# Mutating a minibinder against a FimD/PapC C-terminal domain

The binder covered a surface of β-strands and adjoining loops on a FimD/PapC C-terminal domain-containing protein from Gammaproteobacteria. All structures and binding outcomes described here were computed rather than measured.

Target sequence: MSYVDFHVIRTRRVLVDVKDVENKPLPYGASVFDAAGNFVTVVGNKGSVFISDAAESNKLDVQVSGKTICSFPLSLPAQAGTSGLYETADAVCR

Starting binder sequence: SDEREVIFHYVFEQVLQEVKERGIRDREEIRDLVRDELRRISGNFKESEVDDILFVIMKHLKDQ

Predicted structure:
Amino acid sequence: MSYVDFHVIRTRRVLVDVKDVENKPLPYGASVFDAAGNFVTVVGNKGSVFISDAAESNKLDVQVSGKTICSFPLSLPAQAGTSGLYETADAVCR
Amino acid sequence: SDEREVIFHYVFEQVLQEVKERGIRDREEIRDLVRDELRRISGNFKESEVDDILFVIMKHLKDQ
């Protein structure tokens, strides 16, 4: 494995399985913004949210039609143990 | 599967960046970009995956 491989870039990539407070998936295609208001990604199938450069502590806002419908925190361990190219997490969007 | 969701998001990010940089807005041109990128990454893919990614790209561009 070469030091120029993608996973040596040291970004933390996280696939988050997000549900609302009723344990239902978020709306497909909803927009996800960080605490600074920057667009991050969209909600994929079954509530998945992939964050390609996550911090150890994150707060994500989920928006539909320009309105925040809920938010979820994402906290990662200080040191990632990895068995692949990304980490996984669960979150509840409140 | 988790791999399909990661591929979905990767293709979304790559195509969205390209269409914004090049000013592409034509739905069928964007569809071809999605299909090409998905083919490059996955090899095996369903056309429904192309449609799904295209949908969220077009929705995002409309909402801008």

The binder's first helix lay across target residues including Leu15, Val42, Ser48 and Phe50, while its third helix met Tyr28, Phe39 and Val42. Each variant was built from, and compared with, the best design so far, termed the reference.

## Val6Ala/Phe12Pro

For Val6Ala/Phe12Pro, predicted binding was greatly weakened relative to the reference, the starting design. Binder Val6 had touched target Phe50 and Tyr86, and Phe12 had touched Phe39 and Val42, but the variant could not be placed reliably. Lost hydrophobic surface or helix disruption by proline could have been responsible.

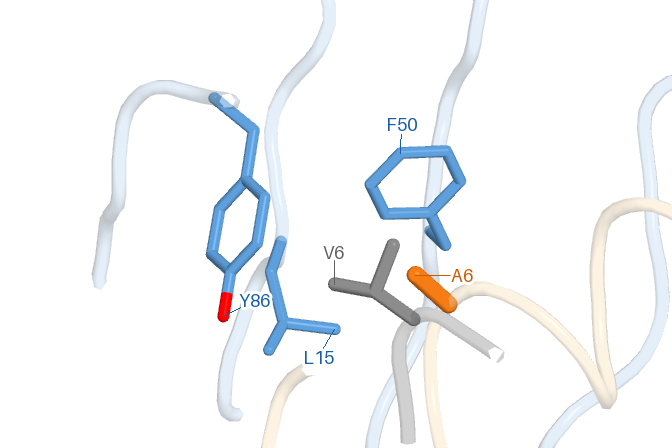
Val6Ala near target Leu15, Phe50 and Tyr86, with the old side chain gray, the new one orange and target residues blue. Only one of the repeated predictions is pictured each time, with dashes for its possible hydrogen bonds; some don't hold up in repeat predictions, and the text doesn't count them.

## Val6Trp

Val6Trp left predicted binding about where it was. The indole kept valine's contacts with target Phe50 and Tyr86 and reached Leu85, while nearby hydrogen bonds rearranged. This first-helix position apparently had room for bulk without rewarding it.

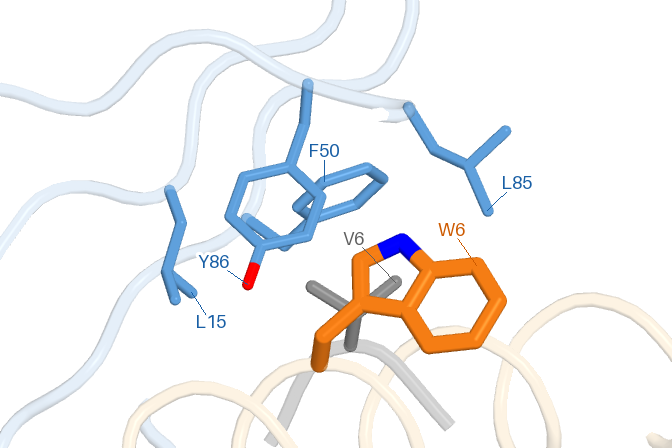
Val6Trp with target Leu15, Phe50, Leu85 and Tyr86.

## Phe12Leu

In the Phe12Leu variant, modelled binding was about as strong as in the reference. Leucine retained target Val42 but lost Phe39, which binder Leu16 now touched. An aliphatic side chain therefore seemed sufficient here, perhaps helped by its neighbour.

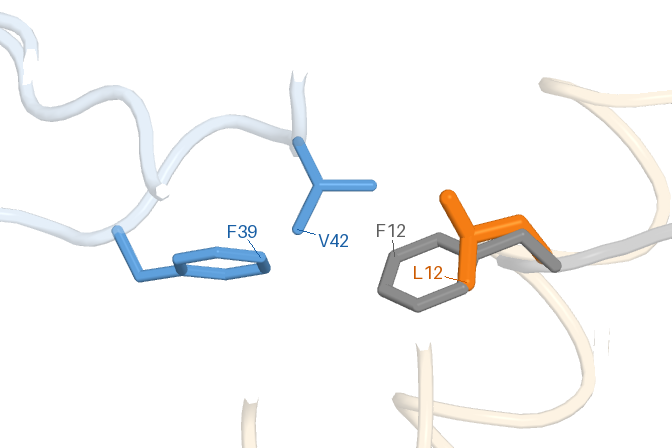
Phe12Leu with target Phe39 and Val42.

## Asp26Ser

When introduced into the binder, Asp26Ser had little effect on predicted binding. Neither residue at this loop position made a persistent target contact, consistent with the charge there mattering little.

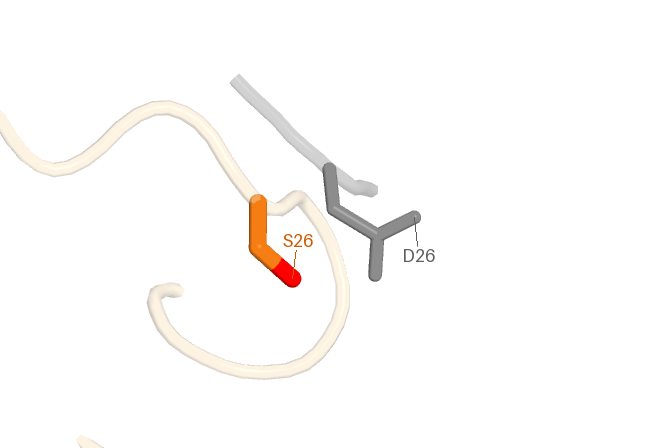
Asp26Ser, with no target residue close enough to be drawn.

## Glu5Asn/Phe8Trp

For Glu5Asn/Phe8Trp, predicted binding was greatly improved, and the variant became the reference. Binder Phe8 had rested against target Tyr28 and Gly44. Tryptophan kept both, reached Val42 and hydrogen-bonded to Tyr28, as its larger ring and indole NH allow. Asn5 touched only Ser48, whereas glutamate had also touched Leu15 and Asn45 and hydrogen-bonded to Ser48 and the Asn45 backbone.

Elsewhere, binder His9 exchanged its hydrogen bond to target Thr41 for one to the Ser48 backbone. Tryptophan offered an appealing explanation for the gain, but neither mutation was tested alone.

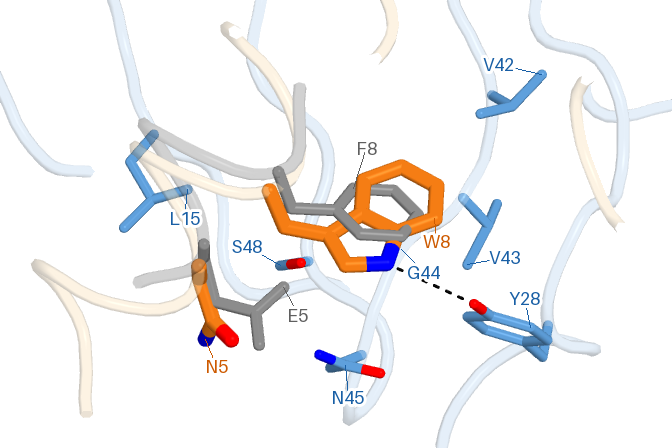
Glu5Asn/Phe8Trp with target residues including Tyr28, Val42, Gly44, Asn45 and Ser48.

## Asn5Tyr

Asn5Tyr pushed predicted binding sharply downward. Asparagine had sat against target Ser48, whereas the tyrosine variant had no dependable docked arrangement. The rigid ring was probably too bulky for a site that had accepted asparagine and flexible glutamate.

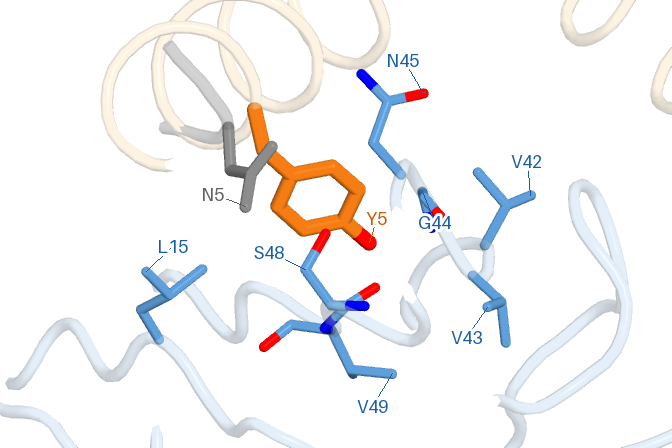
Asn5Tyr laid onto the reference pose, near target Leu15, Asn45 and Ser48.

## Phe12Lys

In the Phe12Lys variant, predicted binding was far weaker than in the reference. Phenylalanine had covered target Phe39 and Val42, and with lysine no convincing complex emerged. Since leucine had been tolerated earlier, the likely problem was a charge on this hydrophobic patch.

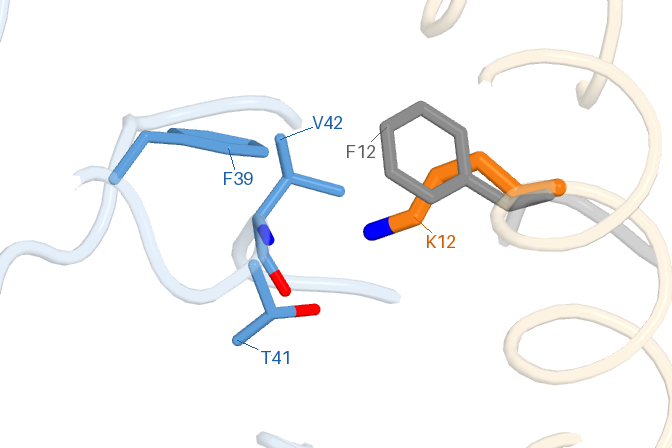
Phe12Lys laid onto the reference pose, with target Phe39, Thr41 and Val42.

## His9Val

Introducing His9Val severely impaired predicted binding. Binder His9 had hydrogen-bonded to the side chain and backbone of target Ser48 while touching Val49 and Phe50. Valine is shorter and lacks side-chain hydrogen-bonding groups, which may explain why the binder's placement became uncertain.

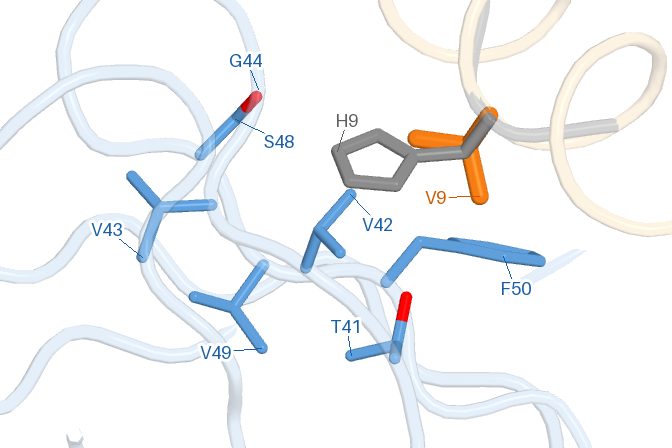
His9Val laid onto the reference pose, near target Ser48, Val49 and Phe50.

## Glu3Ser/Asp52His

For Glu3Ser/Asp52His, predicted binding was greatly weakened, with no reliable bound structure. Binder Glu3 had only grazed target Tyr86, and Asp52 had hydrogen-bonded to Tyr28 through its backbone. Neither contact clearly explained the loss, and the mutations' effects could not be separated.

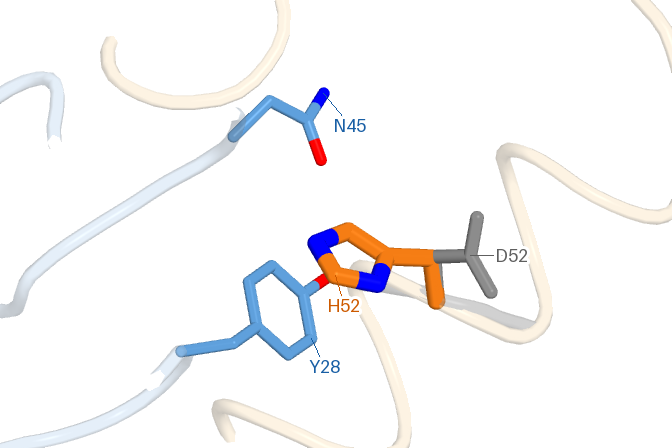
Asp52His laid onto the reference pose, with target Tyr28 and Asn45.

## Ile53Lys/Val56Gln

Ile53Lys/Val56Gln drove predicted binding far downward and left the binding mode unresolved. In the third helix, Ile53 had brushed target Tyr28, while Val56 had nestled against Tyr28, Gly29 and Val42. Longer polar side chains may have suited this largely nonpolar patch poorly, although either mutation could have dominated.

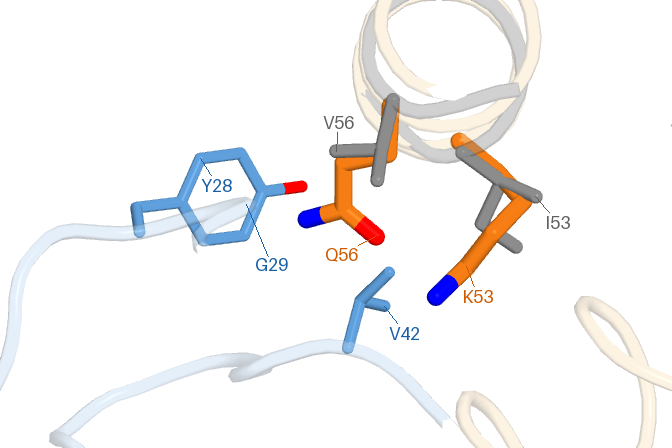
Ile53Lys/Val56Gln laid onto the reference pose, with target Tyr28, Gly29 and Val42.

## His60Gln

In the His60Gln variant, predicted binding was stronger, and this design became the reference. Histidine, late in the third helix, had touched target Phe39. Glutamine kept that contact, added Val42 and hydrogen-bonded to Ser31, although binder Phe12 lost touch with Phe39. The flexible side chain plausibly brought its amide to the serine hydroxyl while still covering nonpolar surface.

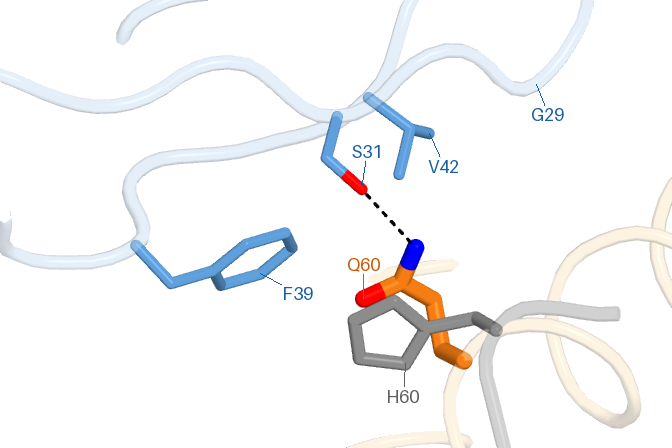
His60Gln with target Gly29, Ser31, Phe39 and Val42.

## Ile53Met

When introduced alone, Ile53Met impaired predicted binding. Both residues only skimmed target Tyr28, so the contacts did not explain the decline. Branched isoleucine may have supported the binder's own packing better.

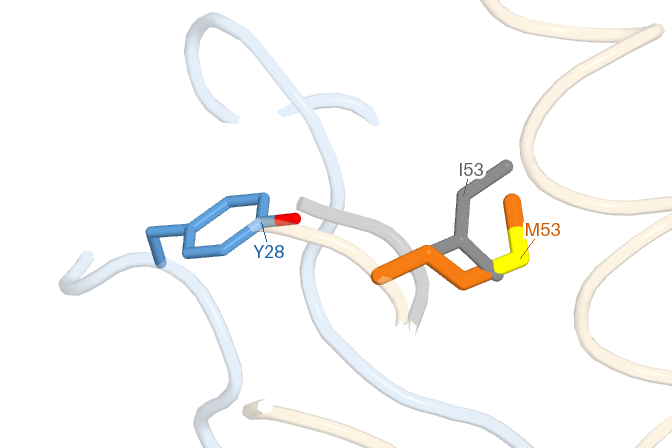
Ile53Met with target Tyr28.

## His9Tyr

For His9Tyr, predicted binding was greatly weakened. Tyrosine hydrogen-bonded to the backbone of target Val42, Gly44, Ser48 and Phe50 and still touched Val49 and Phe50. However, histidine's bond to the Ser48 side chain disappeared, and binder Val6 lost contact with Leu15. Together with the valine result, this suggested that histidine's particular size and hydrogen-bonding geometry mattered more than a wider spread of contacts.

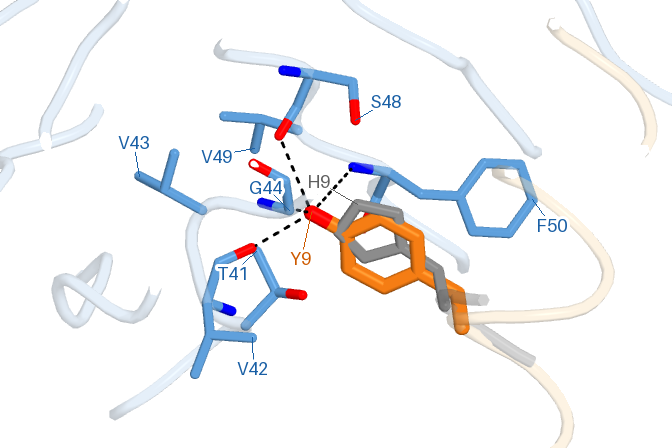
His9Tyr with target residues including Val42, Gly44, Ser48, Val49 and Phe50.

## Asp52Asn

Asp52Asn pushed predicted binding upward and was carried into the reference. The hydrogen bond from the binder's backbone to target Tyr28 persisted, so no new contact accounted for the gain. Removing a negative charge while preserving shape may have helped. The earlier histidine had also removed that charge, but was bulkier and accompanied by another mutation.

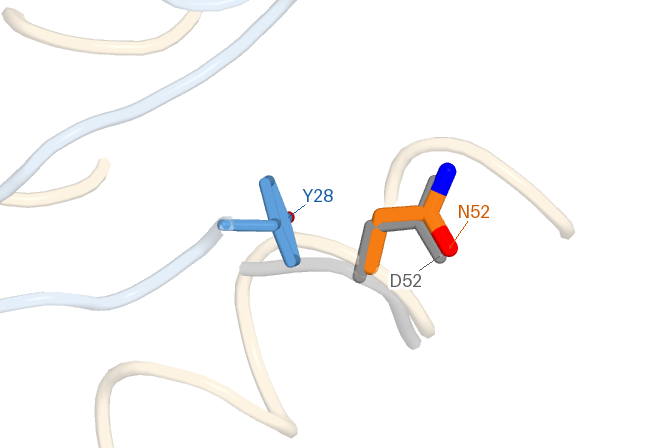
Asp52Asn with target Tyr28.

## Tyr10Glu

In the Tyr10Glu variant, predicted binding was far weaker, and no trustworthy complex was obtained. Binder Tyr10 had made no lasting target contact, so any effect was probably indirect, perhaps through destabilizing the first helix beside His9.

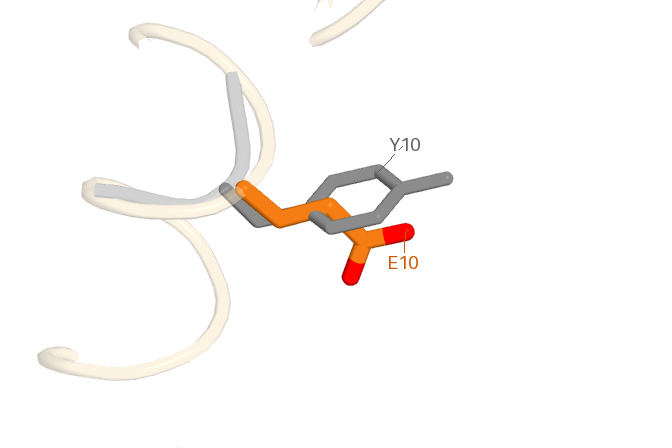
Tyr10Glu laid onto the reference pose, with no target residue close enough to be drawn.

## Leu38Tyr

Introducing Leu38Tyr impaired predicted binding. This second-helix position stayed clear of the target with either residue, but binder Phe55 lost contact with target Tyr28. The larger ring may have disturbed packing between the binder's helices.

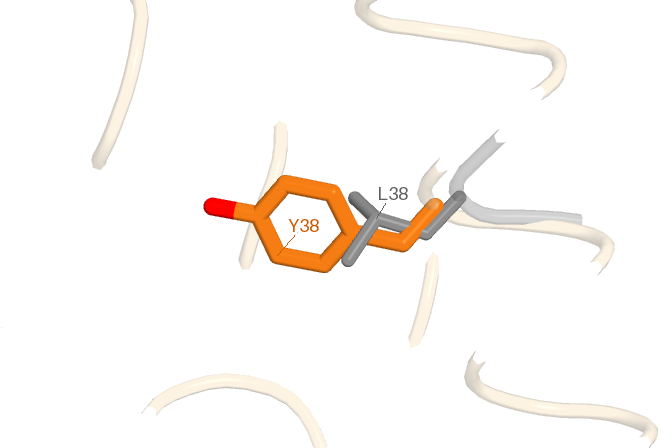
Leu38Tyr, with no target residue near enough to be shown.

## Asp2Lys/Asp63Gln

For Asp2Lys/Asp63Gln, predicted binding was greatly weakened, and the binder could not be positioned with confidence. Its Asp2 had touched target Leu15, whereas Asp63 had no regular partner. Reversing the charge near the first helix's N-terminus, where aspartate is generally stabilizing, was a possible but untested cause.

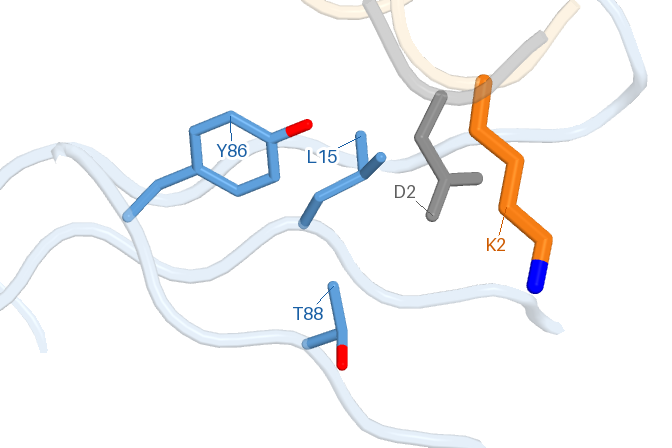
Asp2Lys laid onto the reference pose, with target Leu15, Tyr86 and Thr88.

## Asn5Asp

Asn5Asp left predicted binding essentially unmoved, and the reference was retained. By this stage, binder Asn5 touched target Leu15, Asn45, Lys46 and Ser48 and hydrogen-bonded to Asn45. Aspartate kept only the Leu15 and Ser48 contacts, suggesting that a compact polar side chain mattered more than that hydrogen bond.

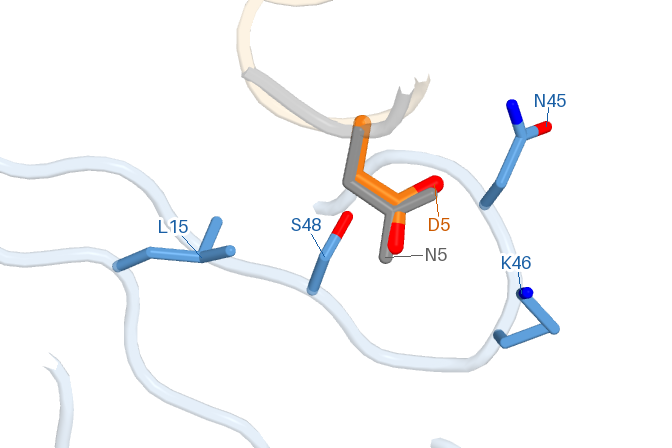
Asn5Asp with target Leu15, Asn45, Lys46 and Ser48.

## The final design and the target's preferences

The best design overall carried Glu5Asn/Phe8Trp/His60Gln/Asp52Asn. It was predicted to bind far better than the starting design, with a confidently modelled interface.

Final binder sequence: SDERNVIWHYVFEQVLQEVKERGIRDREEIRDLVRDELRRISGNFKESEVDNILFVIMKQLKDQ

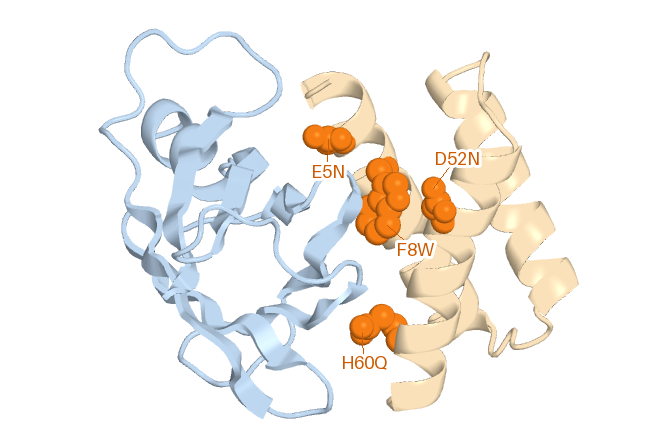
The final complex, with the target pale blue, the binder pale orange and side chains that differ from the start as orange spheres.

In the binder's first helix, the predictions favored histidine at position 9, against target Ser48, Val49 and Phe50, and a hydrophobic residue at position 12, over Val42. They favored tryptophan at position 8, beside target Tyr28, together with asparagine at position 5, where aspartate served about equally well. Position 6 accepted valine or tryptophan against target Phe50 and Tyr86.

In the third helix, the predictions favored asparagine at position 52, beside target Tyr28, and glutamine at position 60, within reach of Ser31. Binder Phe55 and Val56 supplied nonpolar contact with Tyr28, and Lys59 hydrogen-bonded to the target's Gly29 backbone, although none of these was varied alone.

The predictions argued against tyrosine at binder position 5, valine or tyrosine at 9, and lysine at 12, as well as the paired changes at 6/12, 3/52, 53/56 and 2/63. They also favored retaining binder Tyr10, Leu38 and Ile53, whose replacement reduced predicted binding even though they made little or no contact with the target.